# Design review: a minibinder against a Propioniciclava FPG-type protein

The target was an FPG-type domain-containing protein from unclassified Propioniciclava, possibly a single domain of it.

Target sequence: MVGRASPWSRGIAPRRTPPTGSVVSGIGNVYRAELLWRAGIDPHTPGSSIDAETLAALWDDAGDLLAVGLGAGWIVAHPDQVAEAKRLLARGEDVPRWAKRYAVYRRRGLPCPRCGTPVASERLGLQTMYWCPGWQEYP

Starting binder: QLKRYYKGVLIRVDSGDLRVEAVPIKKEGDIIFGKILSAYDKSDEEITDLRLVIDLLDPDEPDVNVVFDDGEAATLDEEDYEVIPQ

Backbone model:
């Protein structure tokens, strides 16, 4: 694992200003949607406009979630489920396959768990982008 | 395949501590609404006041949620449910 380049396979700065979703595109659509929601980042924000502290925090959070997912054997994203999964893993215990909870992923039209705003979606190439327009206001 | 044949199927959910059987009852645009026939937790306690919502914005990868009356949802991946022709 390369330092701050964590699970994202980025070695070269982009030549253009990619959407924020492109900054995290190497780790899967579920993680991209949930990480941007956890960080409060509008996925339409140009990746080059994200300040260094925010980007570093995003990468640290991504590394953390990916490690939990590896240990659990499934994608764990909701903060309450992540917290319990970490506690179990620290004790050397298996993480049960709970009914998955997401904040935004695949939840178009359902309420954001933070602010109640209906989750939005937008087709982006072959994938669908999900976000909360009420909570994800950054920058 | 729900995009063409959503009537006449049973949807059986087995996701962690959630077991649900439901049938589609109507479609409005890309959204299929389902009626819950039965729902139980891990302790076989009946769960009430929930509904099935299927979003076919991408019909090859539908968004399938079991939605509780407080707006919380169990979001289902392909391994969490079966579509069973009746």
């Amino acid at each position: 694992m390369v330092g701050r380049a964590s699970p994202w396979s980025r070695g070269i700065a982009p030549r253009r200003t990619p959407p924020t979703g492109s900054v995290v595109s190497g780790i899967g659509n579920v993680y991209r949607a949930e990480l941007l929601w956890r960080a409060g980042i509008d996925p339409h924000t140009p990746g080059s406009s994200i300040d260094a502290e925010t980007l570093a925090a995003l990468w640290d959070d991504a590394g953390d979630l990916l490690a939990v997912g590896l240990g659990a054997g499934w994608i764990v994203a909701h903060p309450d489920q992540v917290a319990e999964a970490k506690r179990l893993l620290a004790r050397g215990e298996d993480v049960p396959r709970w009914a998955k909870r997401y904040a935004v992923y695949r939840r178009r039209g359902l309420p954001c768990p933070r602010c109640g705003t209906p989750v939005a979606s937008e087709r982006l190439g072959l994938q669908t982008m999900y976000w909360c327009p009420g909570w994800q206001e950054y920058p | 395949q729900l995009k063409r044949y959503y009537k006449g199927v049973l949807i059986r959910v087995d996701s962690g501590d959630l077991r649900v059987e439901a049938v589609p009852i109507k479609k409005e645009g890309d959204i299929i609404f389902g009626k819950i026939l039965s729902a139980y937790d891990k302790s076989d306690e009946e769960i009430t006041d929930l509904r099935l919502v299927i979003d076919l914005l991408d019909p090859d990868e539908p968004d399938v949620n079991v939605v509780f009356d407080d707006g919380e949802a169990a979001t289902l991946d392909e391994e969490d449910y079966e579509v069973i022709p009746q």

All structures and binding outcomes here were computed from models of the complex, not measured.

## The edge facing target R106 and Y130

The binder was first modified through D63T and E78L, and its predicted affinity fell sharply. Binder D63 had rested against target R106 and Y130 and hydrogen-bonded to the tyrosine, while binder E78 had formed a salt bridge with R106. The variant could not be placed reliably on the target, so its contacts were unknown. Removing acids from around the same arginine was a plausible cause, though the two mutations could not be separated.

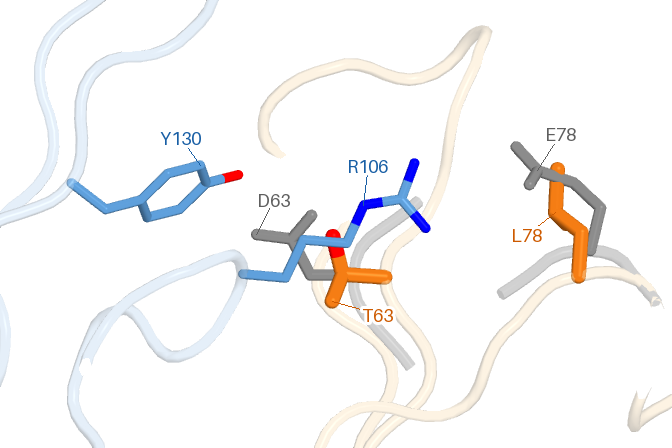
D63T and E78L overlaid on the earlier pose near target R106 and Y130, with old side chains gray, new ones orange and target residues blue. The close-ups each come from a single predicted structure, whose polar contacts are dashed; the text follows the consensus of the predictions, so the two can differ.

The D63E and E72D variant was predicted to engage the target less strongly than the running best, still the starting design. Binder E72 had lain against target R101 in a salt bridge. Both mutations preserved charge, but one lengthened a side chain and the other shortened one. No dependable pose emerged, suggesting that reach mattered at one or both sites.

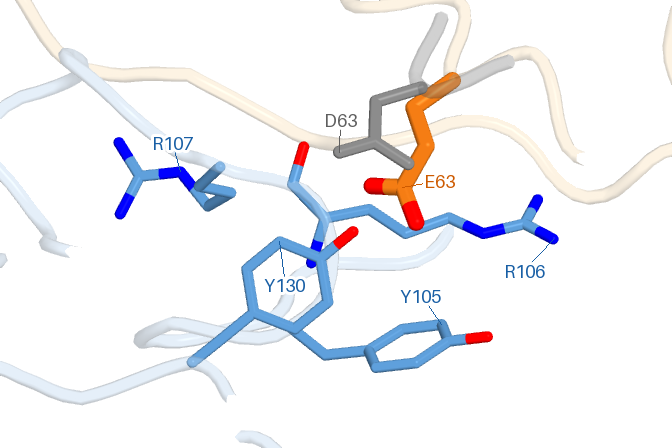
D63E overlaid on the earlier pose, with target Y105, R106, R107 and Y130.

## The flanks at target R108 and R101

For the L57Y and V67G variant, the modelled interface bound far worse. Binder L57 had leaned on target R108, and binder V67 on target L110. Tyrosine added a bulky ring, while glycine removed a hydrophobic side chain and tends to destabilize strands. Either could explain why the binder found no clear placement.

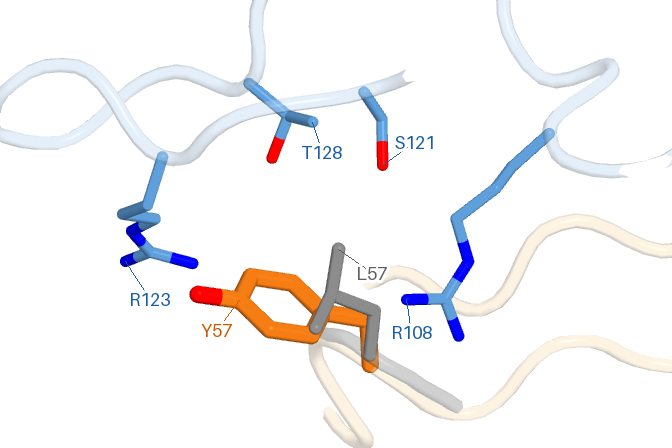
L57Y overlaid on the earlier pose, with target R108, S121, R123 and T128.

The predicted effect of L57F with D77R was strongly detrimental. Binder D77 had bridged target K100 and R106, so arginine would put a positive charge between two others. Repulsion was a likely contributor, but the pose was uncertain, and the ring replacing binder L57 beside target R108 may also have cost something.

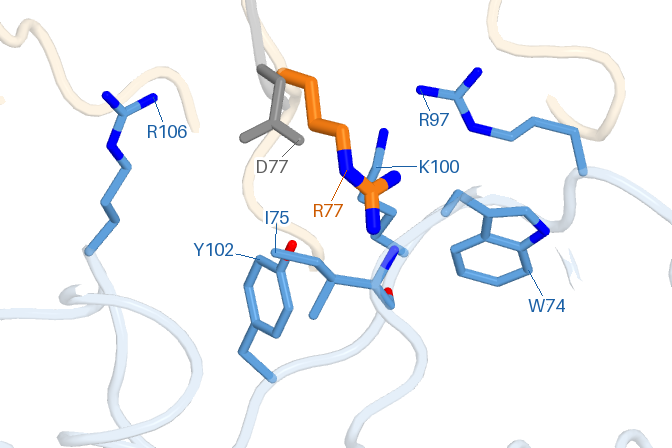
D77R overlaid on the earlier pose, with target W74, I75, R97, K100, Y102 and R106.

In the P62V and E72L variant, the binder's predicted hold was weaker. Binder P62 had only grazed target R106, although proline may have helped shape its loop. Leucine at binder position 72 could not replace the salt bridge to target R101. With no trustworthy pose, neither explanation could be preferred.

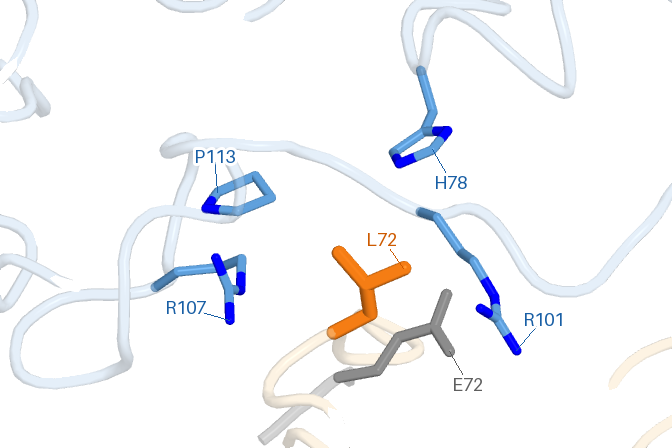
E72L with target H78, R101, R107 and P113.

With D55A alone, predicted affinity dropped steeply. Binder D55 had formed a salt bridge with target R108, which alanine cannot do. The binding arrangement became uncertain after this single mutation, suggesting that the charge pair was an important anchor.

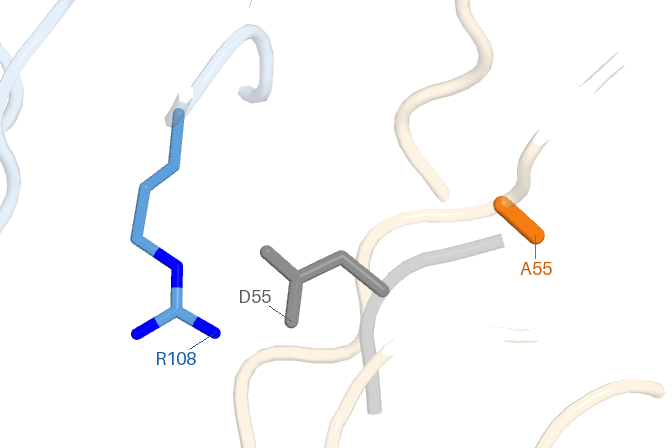
D55A overlaid on the earlier pose, with target R108.

## The basic surface from target K100 to R123

The E72D and D77E variant was computed to engage the target less strongly than the running best, and its position was poorly defined. The original binder acids had paired with target R101 and with K100 and R106, respectively. Net charge was again unchanged, which pointed to the placement of the carboxylates. This variant shared E72D with the earlier length swap, but neither isolated it.

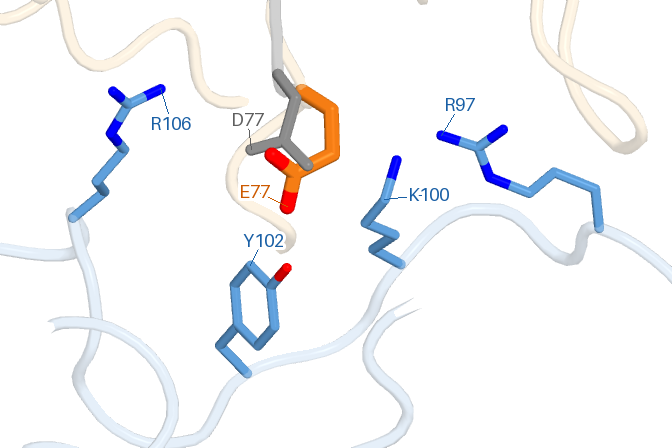
D77E overlaid on the earlier pose, with target R97, K100, Y102 and R106.

For D58T with T75V, the interface was predicted to bind much worse. Binder D58 had made a salt bridge with target R123. Binder T75 had hydrogen-bonded backbone to backbone with target K100 and nestled against Y102 and R106. The first mutation removed a charge and the second exchanged a hydroxyl for a methyl. The model settled on no pose, and this pairing alone could not assign the loss.

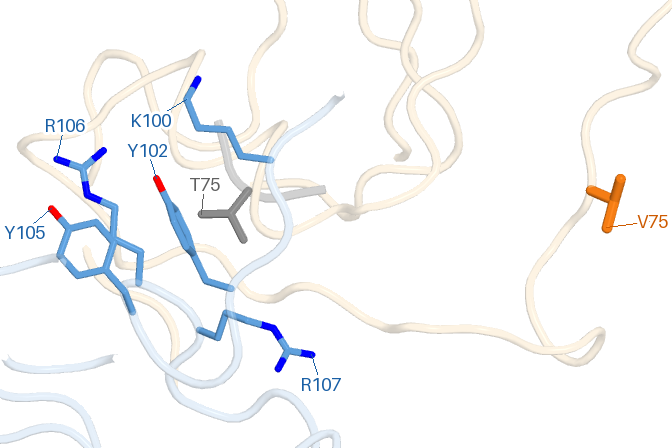
T75V overlaid on the earlier pose, with target K100, Y102, Y105, R106 and R107.

The computed effect of L57K was severely detrimental. Where the binder's leucine had touched target R108, lysine would bring a like charge close to the arginine. Repulsion was a reasonable inference, though no reliable structure was available to show it.

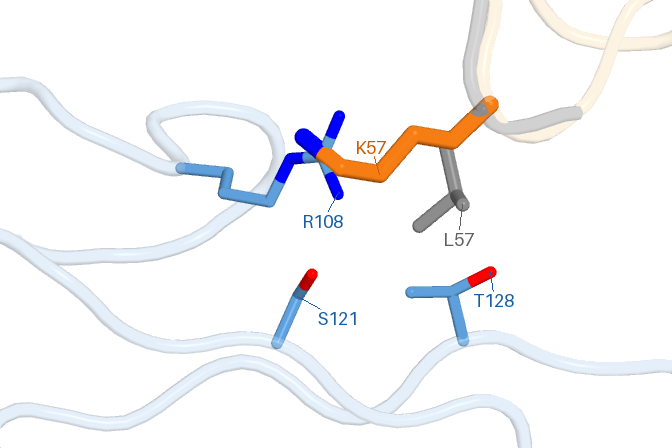
L57K overlaid on the earlier pose, with target R108, S121 and T128.

In the D77Q variant, the modelled hold was weaker and the placement unclear. Glutamine can hydrogen-bond, but it is longer than aspartate and lacks the charge that had paired with target K100 and R106. Together with the arginine and glutamate variants, this suggested that binder position 77 preferred a short acid.

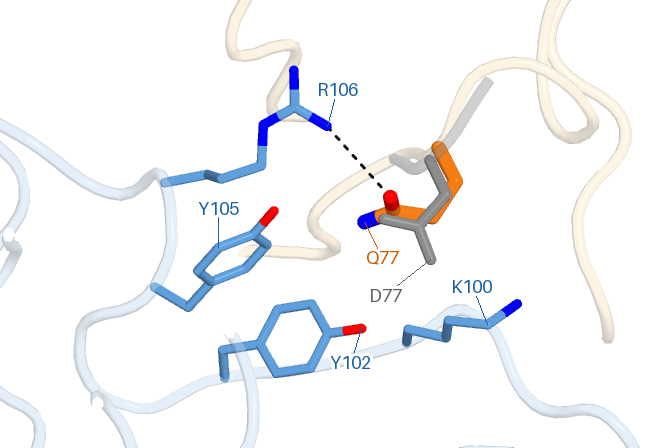
D77Q with target K100, Y102, Y105 and R106.

## The strand alongside target A99 and K100

The binder was next modified through L18Y, and predicted affinity fell a long way. Binder L18 had made a nonpolar contact with target A99. The larger, more polar tyrosine may have crowded that spot or disturbed the binder's own packing, but no convincing pose was obtained.

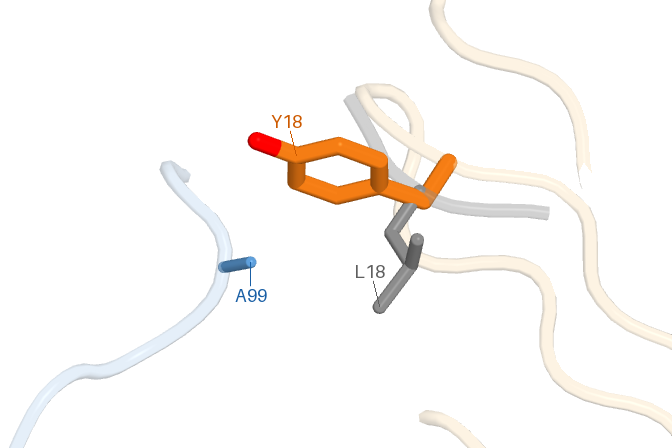
L18Y overlaid on the earlier pose, with target A99.

The A74V and T75V variant was predicted to engage the target more strongly than the running best, and replaced it. Binder A74 had only brushed target A99 and K100, whereas V74 packed against A99. Binder V75 kept the backbone hydrogen bond to target K100 and the contacts with Y102 and R106, and also reached R107. Valine suits strands and can lie against the nonpolar stems of basic side chains, which may explain the joint gain. The result also made D58T the likelier cause of the earlier loss involving T75V.

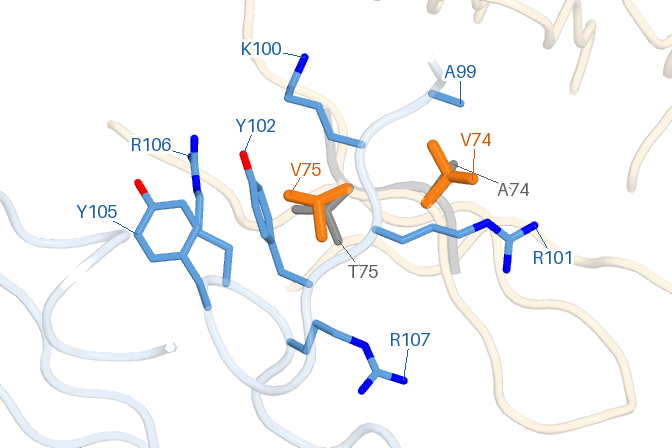
A74V and T75V with target A99, K100, R101, Y102, Y105, R106 and R107.

## The loop near target R123 and the contacts at R107

For the D58Q variant, the interface was computed to bind far worse, with no reliable placement. In the new running best, binder D58 made only glancing contact with target R123, so direct contacts did not explain so large a loss. Both replacements tried here removed a negative charge, which may have mattered for longer-range attraction or for loop shape.

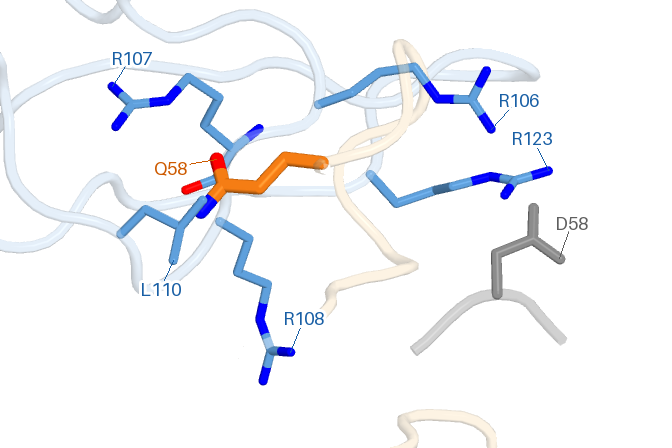
D58Q overlaid on the earlier pose, with target R106, R107, R108, L110 and R123.

The predicted effect of D63E with A73S was heavily detrimental, and the pose was unresolved. Binder D63 had by now added a salt bridge with target R106 to its hydrogen bond with Y130. Binder A73 had sat loosely near target K100, R101, R107 and L110. Every variant replacing D63 had lost ground, consistent with a need for aspartate's reach, although each carried a second mutation.

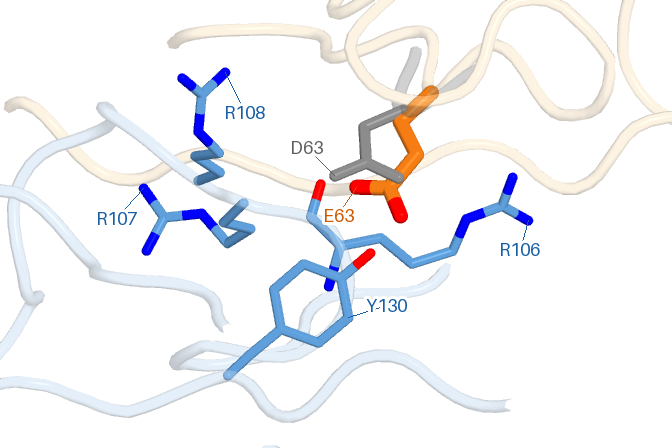
D63E overlaid on the earlier pose, with target R106, R107, R108 and Y130.

In the P59G variant, the binder's predicted hold was stronger, and it became the running best. Neither proline nor glycine at this binder position touched the target consistently, so contacts did not explain the gain. Glycine's backbone freedom may have let the acidic loop settle better near target R123.

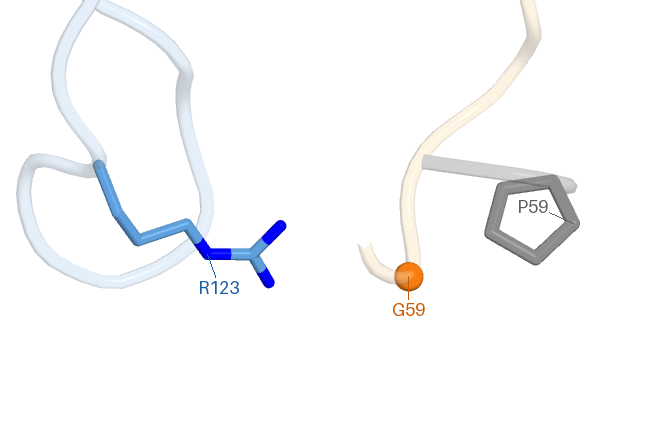
P59G with target R123, the old binder overlaid on the new pose.

Through L57Q and A73S, predicted affinity rose, and both mutations were kept. Binder Q57 traded the leucine's contact with target R108 for a hydrogen bond to Y130. Binder S73 turned a loose contact into a hydrogen bond with target R107. Neither could be credited alone. Unlike the side chains tried earlier at position 57, glutamine offered a polar group without a ring or positive charge. Serine's presence here also suggested that D63E had driven their earlier joint loss.

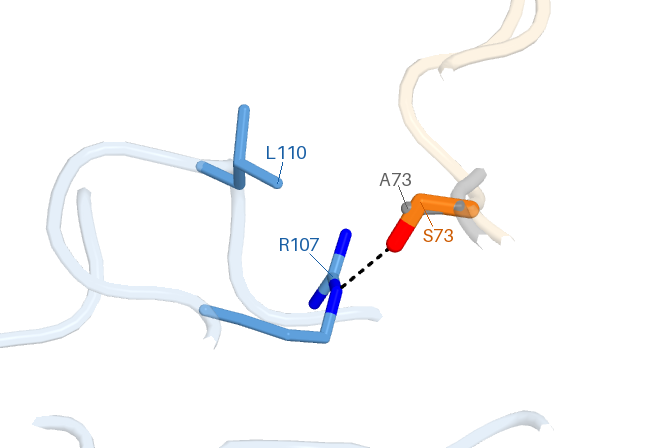
A73S with target R107 and L110.

## The whole interface

This last variant was the best overall, carrying L57Q, P59G, A73S, A74V and T75V. It was predicted to bind far better than the starting design, with a well-defined interface.

Final binder: QLKRYYKGVLIRVDSGDLRVEAVPIKKEGDIIFGKILSAYDKSDEEITDLRLVIDLQDGDEPDVNVVFDDGESVVLDEEDYEVIPQ

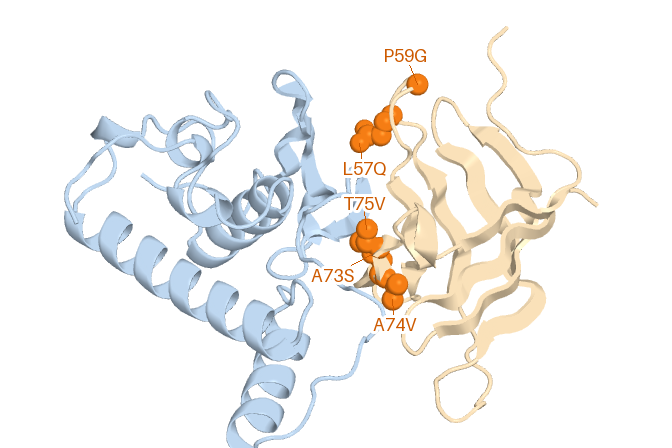
The final complex, with the target pale blue, the binder pale orange and side chains that differ from the start as orange spheres.

The predictions favored well-placed acids against this target's basic surface. Binder D55 paired with target R108, D63 with R106, E72 with R101, D77 with K100 and R106, D80 with K100, and D60 with R123. Single mutations supported keeping D55 and D77, as well as D58 despite its lack of a firm final contact.

Among these charges, the models favored compact hydrophobic residues: binder V74 on target A99, V67 on L110, and V75 against Y102, R106 and R107, with its backbone bonded to K100. Neutral polar residues supplied further hydrogen bonds, from binder Q57 to target Y130, S73 to R107, and N65 to the R106 backbone. Glycine was preferred to proline at binder position 59.

The predictions argued against removing the tested acids, adding positive charge at binder position 57, or placing tyrosine at 18. Less certainly, because these came in pairs, they disfavored rings at 57, glycine at 67, arginine at 77, and exchanges between aspartate and glutamate at 63, 72 and 77.